Student: A glutamine stands among the alanines on one helix of my target, the plasmid stabilization protein ParE from Alphaproteobacteria. What should a nanobody offer that surface?

The target: MRGKRIVSLAAAAQADLDNIAAWTTDNFGPSQAESYIEAIVDTIDELTAQNSPSRSLARDEVAKGMRTLHMRKRGRRGRHFLLYSETEEEVKIQRVLHDGMELSRHLPREDV

The starting nanobody: EVQLVESGGGLVQAGGSLRLSCVASGITLKGNYLAWYRQPPGNERDWVATIIRGLPLYADSVKGRFTVSRDNAKNTLYLQMNSLEPEDTATYYCWDARVKIWGQGTLVTVSS

This is the structural model for those sequences.
Amino acid sequence: MRGKRIVSLAAAAQADLDNIAAWTTDNFGPSQAESYIEAIVDTIDELTAQNSPSRSLARDEVAKGMRTLHMRKRGRRGRHFLLYSETEEEVKIQRVLHDGMELSRHLPREDV
Amino acid sequence: EVQLVESGGGLVQAGGSLRLSCVASGITLKGNYLAWYRQPPGNERDWVATIIRGLPLYADSVKGRFTVSRDNAKNTLYLQMNSLEPEDTATYYCWDARVKIWGQGTLVTVSS
């Protein structure tokens, strides 16, 4: 009996990851891109736990039910965060955004 | 020269199963960001599944039916497709974002 949750990616989040990997490869080479993507994946993996990490932030002020989890923590660097929604059993990664981006301009259109 | 070669496609009846393979040469798949995409006839490529360091991630349309996996000893990425539907008809491609390479694709046709 594992208390892990299923994590899925929205198409936009997958595109974000592709763009981050390609950009990092072009600017810093494939070894650094691999390391950076692994750090993002480690951040995604934290969300497979039954509860979000305590550093995760509710973002109901921009969209009901949304949360963010920044990849940076003790011992890990980076400038990206995950925008996600969750249930007790599932997590859906909506976007992977640079922390300089305006969050309200990148929200998923789930309420349309 | 880095190459990705997909295989395992074919004609299958709805409800059936297929397993696709993607064999890499010139690059080691271990530790890489790897994905399956598909292109339905007359449409753009859609993301299907990604595996990063053993963490599988799925598009909503295939979640629960498809399983992505990797065999590092064979340098091979797999996609197990169960409960196939006519809407799964597409050419399936593997993708490695680090080197920005697509395979040639393998056609899956699901008849009703």

Tutor: We can compare each design with the best so far, called the reference. All structures and binding outcomes here are computer predictions, not measurements. Numbering runs sequentially along each chain, with no antibody scheme.

Student: The starting nanobody has no reliable placement on the target, so its CDR3 residue Arg98 has no defined partners. After Arg98 to Ile, does it bind more or less avidly?

Tutor: Far more avidly, the predictions suggest, and this becomes the reference. Ile98 rests against the target's Pro30 and Ala33, with a backbone hydrogen bond to Thr25. A compact hydrocarbon probably suits that nonpolar patch better than a long, charged side chain.

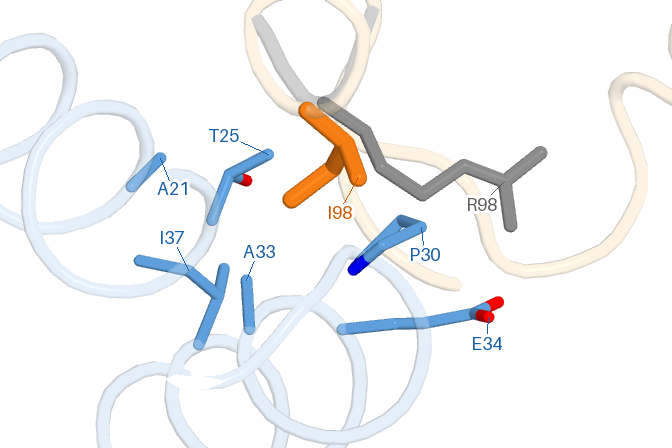
Arg98 to Ile near the target's Thr25, Pro30 and Ala33, with the old side chain gray, the new one orange and target residues blue. Throughout, dashed lines are the polar contacts of just the one model drawn; only those that persist from model to model count as bonds in the text.

Student: The binder's Lys100, in CDR3, lies against the target's Ala22 and forms a salt bridge with Asp26. Is Lys100 to Asn favourable?

Tutor: No, it is predicted to be strongly unfavourable. Asn100 finds no lasting partner, and although the binder's Trp95 now meets the target's Asp18, Ile52 and Ile98 both lose contacts. Asparagine presumably lacks the reach and charge to hold Asp26.

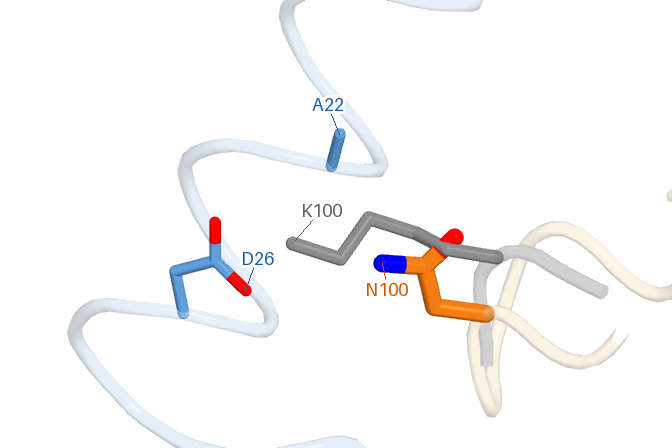
Lys100 to Asn, with the target's Ala22 and Asp26.

Student: In CDR2, Leu55 touches the target's Val41 and Ile44, and Leu57 touches Leu9. True or false: Leu55 to Val with Leu57 to Arg changes binding very little.

Tutor: False; modelled binding deteriorates sharply. Val55 loses its hold, while Arg57 still reaches Leu9. The binder's Trp47 lets go of the target's Leu9 and Gln14, and its Lys63 loses a salt bridge to Glu90. Either the shortening or the new charge could be responsible.

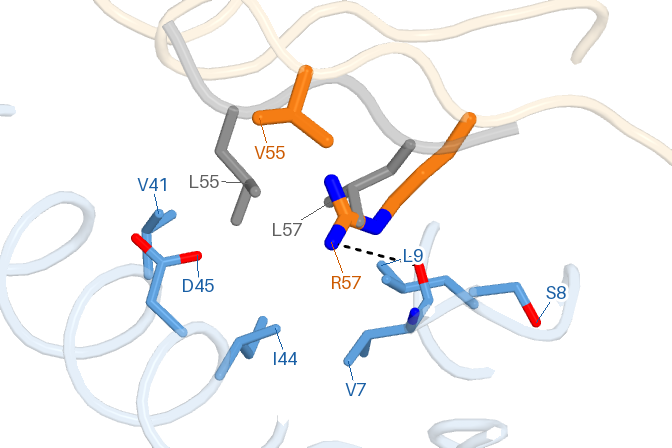
Leu55 to Val and Leu57 to Arg, with the target's Leu9, Val41 and Ile44.

Student: Lys30 and Asn32, in CDR1, only graze the target's Glu34. Does Lys30 to Asp with Asn32 to Pro make the binder bind better?

Tutor: No, predicted binding is worse. Pro32 settles against the target's Glu34, Ile37 and Glu38, but Asp30 has no stable contact, and the binder's Tyr33 loses its hydrogen bond to the backbone of Asp18. An aspartate may be unwelcome near those glutamates, though this pair cannot establish that.

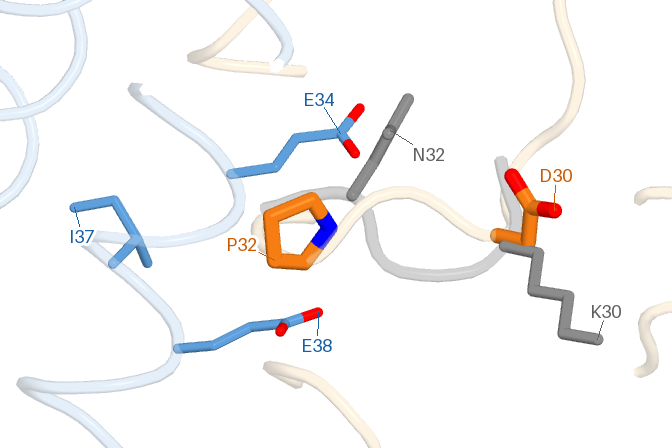
Lys30 to Asp and Asn32 to Pro, with the target's Glu34, Ile37 and Glu38.

Student: The binder's Ile98 still engages the target's Thr25, Pro30 and Ala33. How would you classify Ile98 to Gln: enhancing, neutral or detrimental?

Tutor: Detrimental to computed affinity. Gln98 touches Thr25 but gives up the backbone hydrogen bond, along with Pro30 and Ala33. A polar amide seems a poor cover for that patch.

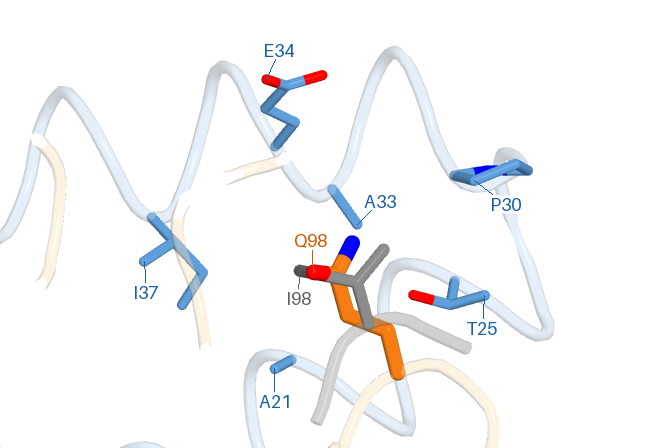
Ile98 to Gln, with the target's Thr25, Pro30 and Ala33.

Student: The binder's Gly31, in CDR1, brushes the target's Glu34 and Glu38, while Leu55 leans on Val41 and Ile44. After Gly31 to Ser with Leu55 to Ala, is binding more or less avid?

Tutor: Much less avid, by prediction. Ser31 skims Glu34 and the binder's Asn32 gains a hydrogen bond to Glu38, but Ala55 makes no steady contact. Both designs that shorten Leu55 fare badly, suggesting its length matters, although each carries another mutation.

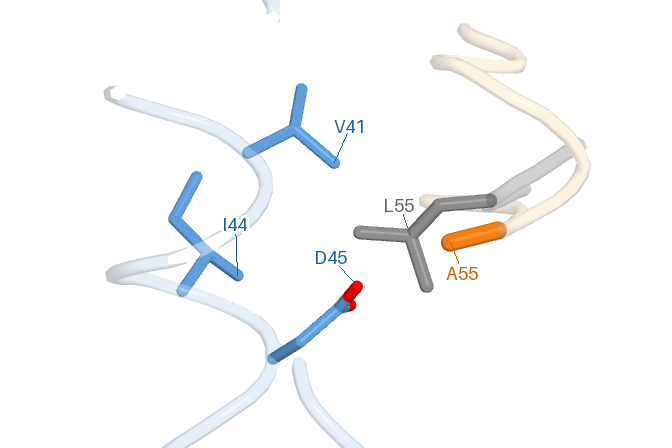
Leu55 to Ala, with the target's Val41, Ile44 and Asp45.

Student: Is Ile98 to Leu favourable, at the binder position facing the target's Thr25, Pro30 and Ala33?

Tutor: No, it is expected to weaken binding. Leu98 keeps the Thr25 hydrogen bond and Ala33, and reaches Ala21 and Glu34, but loses Pro30. The two residues are isomers, so shape probably matters: isoleucine branches closer to the backbone.

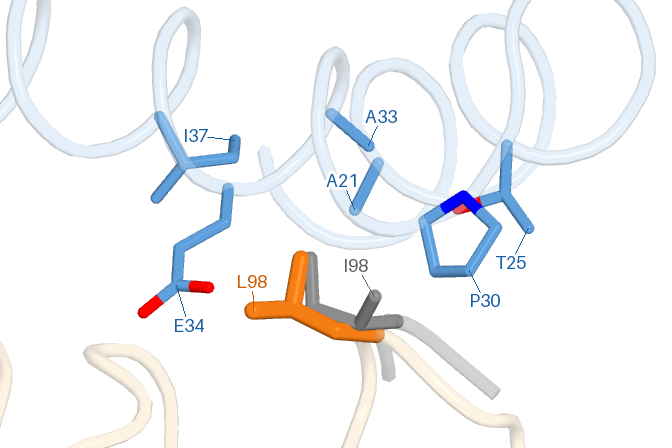
Ile98 to Leu, with the target's Ala21, Thr25, Pro30, Ala33 and Glu34.

Student: Tyr33, in CDR1, hydrogen-bonds to the target's Gln14 and Asp18 and covers Leu17, Ala21 and Ile37. Ile52, in CDR2, touches Ile37 and Val41. True or false: Tyr33 to Gln with Ile52 to Asp changes little.

Tutor: False; predicted binding deteriorates severely, and the nanobody can no longer be placed reliably. Removing a ring while setting a carboxylate against hydrophobic residues could explain this, but the mutations cannot be separated.

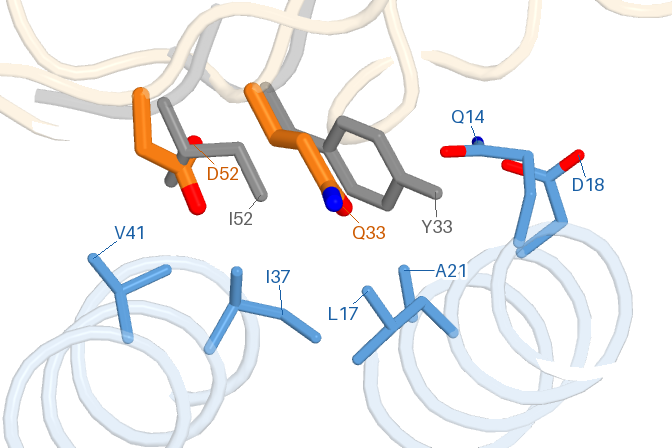
Tyr33 to Gln and Ile52 to Asp, laid onto the earlier design's pose, with the target's Gln14, Asp18, Ile37 and Val41.

Student: Arg53, in CDR2, lies along the target's Glu38 and pairs with Asp42, while Leu57 meets Leu9. Does Arg53 to Pro with Leu57 to Gln improve binding?

Tutor: No, modelled binding is far worse, again without a dependable pose. Proline cannot form the salt bridge and may distort the loop, while glutamine brings polarity to a nonpolar contact. Either might account for the loss.

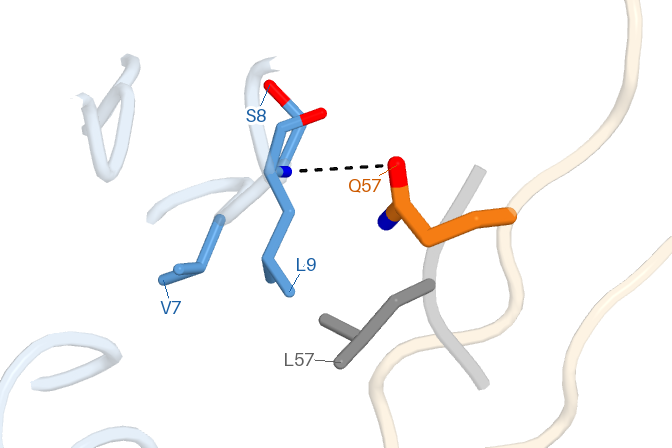
Leu57 to Gln, with the target's Val7, Ser8 and Leu9.

Student: The binder's Leu57 touches the target's Leu9, on a strand. Is Leu57 to Phe enhancing, neutral or detrimental?

Tutor: Enhancing, in the predictions, and it joins Ile98 in the reference. Phe57 spans the target's Ser8, Leu9 and Ile44. At the target's Gln14, the binder's Thr50 gains contact while Trp47 loses a hydrogen bond. The broader ring probably covers more hydrophobic surface.

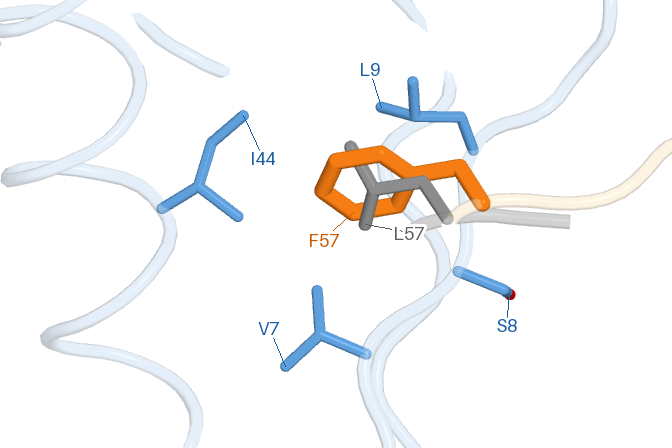
Leu57 to Phe, with the target's Ser8, Leu9 and Ile44.

Student: The binder's Tyr33 hydrogen-bonds to the target's Gln14 and Asp18, and Ile52 now touches just Val41. After Tyr33 to Phe with Ile52 to Leu, is binding more or less avid?

Tutor: More avid, the predictions indicate, so both carry forward. Phe33 covers Gln14, Leu17, Asp18, Ala21 and Ile37 without those hydrogen bonds, and Leu52 keeps Val41. The binder's Trp47 regains its bond to Gln14, Arg53 reaches Val41, and Phe57 reaches Val7. The pair may let the whole face sit more snugly.

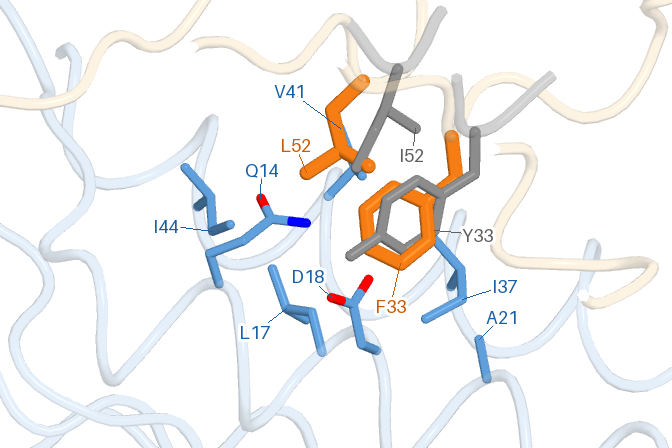
Tyr33 to Phe and Ile52 to Leu, with the target's Gln14, Leu17, Asp18, Ile37 and Val41.

Student: The binder's Ala35, in CDR1, makes only glancing contact with the target's Gln14. Is Ala35 to Ile favourable?

Tutor: It is predicted to be neutral, so the reference stands. Ile35 presses on Gln14, but the binder's Phe33 loses Gln14 and Asp18, and Trp95 loses a hydrogen bond to Asp18. Gains and losses appear to cancel.

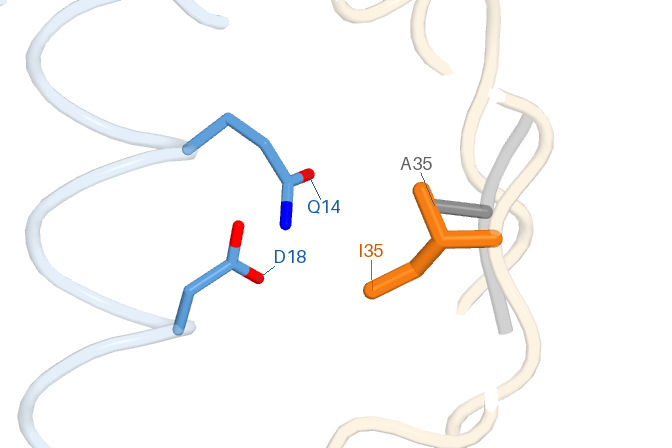
Ala35 to Ile, with the target's Gln14 and Asp18.

Student: The binder's Phe33 lies across the target's Gln14, Leu17, Asp18, Ala21 and Ile37. True or false: Phe33 to Arg changes binding very little.

Tutor: True, as computed, and Phe33 stays. Arg33 trades those contacts for a salt bridge with the target's Glu34. The binder's Arg53, Leu55 and Ala97 gain contacts, while Trp47 and Ile98 lose some. These shifts may compensate, so a ring here seems dispensable.

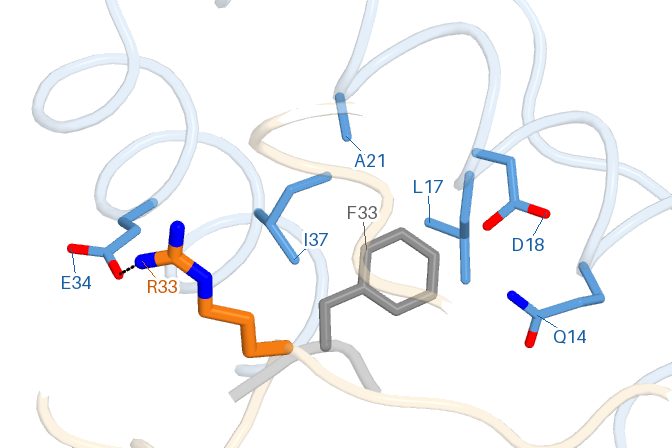
Phe33 to Arg, with the target's Leu17, Asp18, Glu34 and Ile37.

Student: The binder's Leu52 touches the target's Val41, and Ile98 now meets Ile37 as well as Thr25, Pro30 and Ala33. Does Leu52 to Ile with Ile98 to Asn improve binding?

Tutor: No, expected binding falls steeply. Ile52 keeps Val41, but Asn98 retains only the backbone bond to Thr25, and the binder's Phe33 loses Ile37. Given the glutamine result, I suspect the polar residue at 98, though the reversal at 52 may contribute.

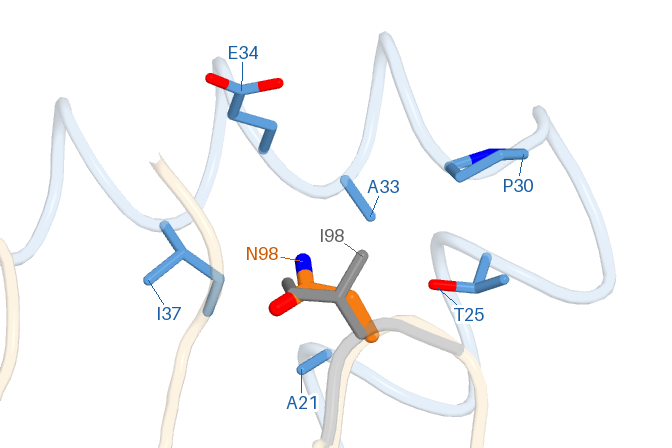
Ile98 to Asn, with the target's Thr25, Pro30, Ala33 and Ile37.

Student: The binder's Gly31 lightly touches the target's Glu34, and Asn32 skims Glu34 and Glu38. Is Gly31 to Ser with Asn32 to Pro enhancing, neutral or detrimental?

Tutor: Enhancing for predicted affinity, giving a new reference. Ser31 has no steady partner, but Pro32 nestles against Glu34, Ile37 and Glu38. The binder's Tyr37 gains a hydrogen bond to Gln14, while Trp95 loses some contact with Asp18. The pair may stiffen CDR1 helpfully. Each appeared earlier in a poorer design, so context seems to matter.

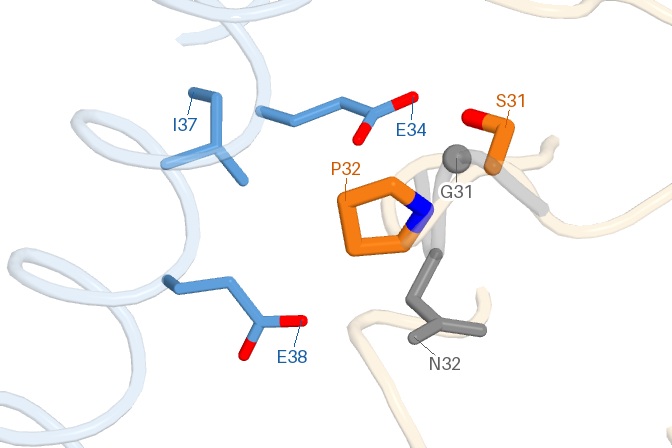
Gly31 to Ser and Asn32 to Pro, with the target's Glu34, Ile37 and Glu38.

Student: Trp95, in CDR3, hydrogen-bonds to the target's Asp18. After Trp95 to His, is binding more or less avid?

Tutor: Apparently neither; modelled binding looks unchanged, and Trp95 stays. His95 scarcely reaches Asp18, while the binder's Lys100 gains contact with Asp26. The lost hydrogen bond may be minor, or offset.

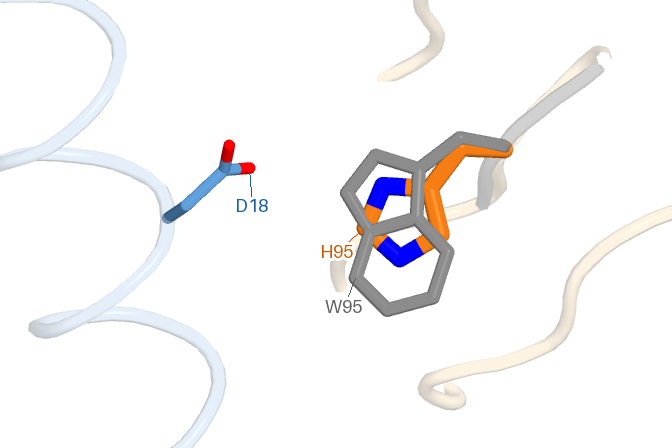
Trp95 to His, with the target's Asp18.

Student: Which design is best overall?

Tutor: The one carrying Ser31, Pro32, Phe33, Leu52, Phe57 and Ile98. It has a confidently modelled interface and far better predicted binding than the start.

Its sequence: EVQLVESGGGLVQAGGSLRLSCVASGITLKSPFLAWYRQPPGNERDWVATILRGLPFYADSVKGRFTVSRDNAKNTLYLQMNSLEPEDTATYYCWDAIVKIWGQGTLVTVSS

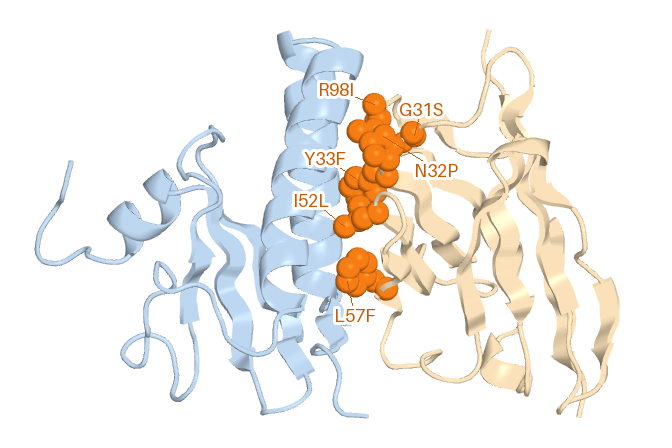
The final complex, with the target pale blue, the binder pale orange and side chains that differ from the start as orange spheres.

Student: So what does this target want from a binder?

Tutor: The predictions favor nonpolar cover with positive charges beside it. Single mutations give the clearest support to isoleucine at binder position 98 over the target's Pro30 and Ala33, phenylalanine at 57 against Val7 to Leu9, and lysine at 100 opposite Asp26.

Paired mutations, less decisively, favor leucine at 52 against the target's Val41, arginine at 53 beside Glu38 and Asp42, and serine and proline at 31 and 32. Phenylalanine at 33 covers Leu17 and Ile37, though arginine does about as well. In the final model, the binder's Tyr37, Trp47 and Thr50 hydrogen-bond to the target's Gln14, and its Asp60 pairs with Lys92.

The predictions argue against polar residues or leucine at 98 and asparagine at 100. More tentatively, they discourage shortening Leu55, polar residues at 57, proline at 53, and aspartate at 30 or 52.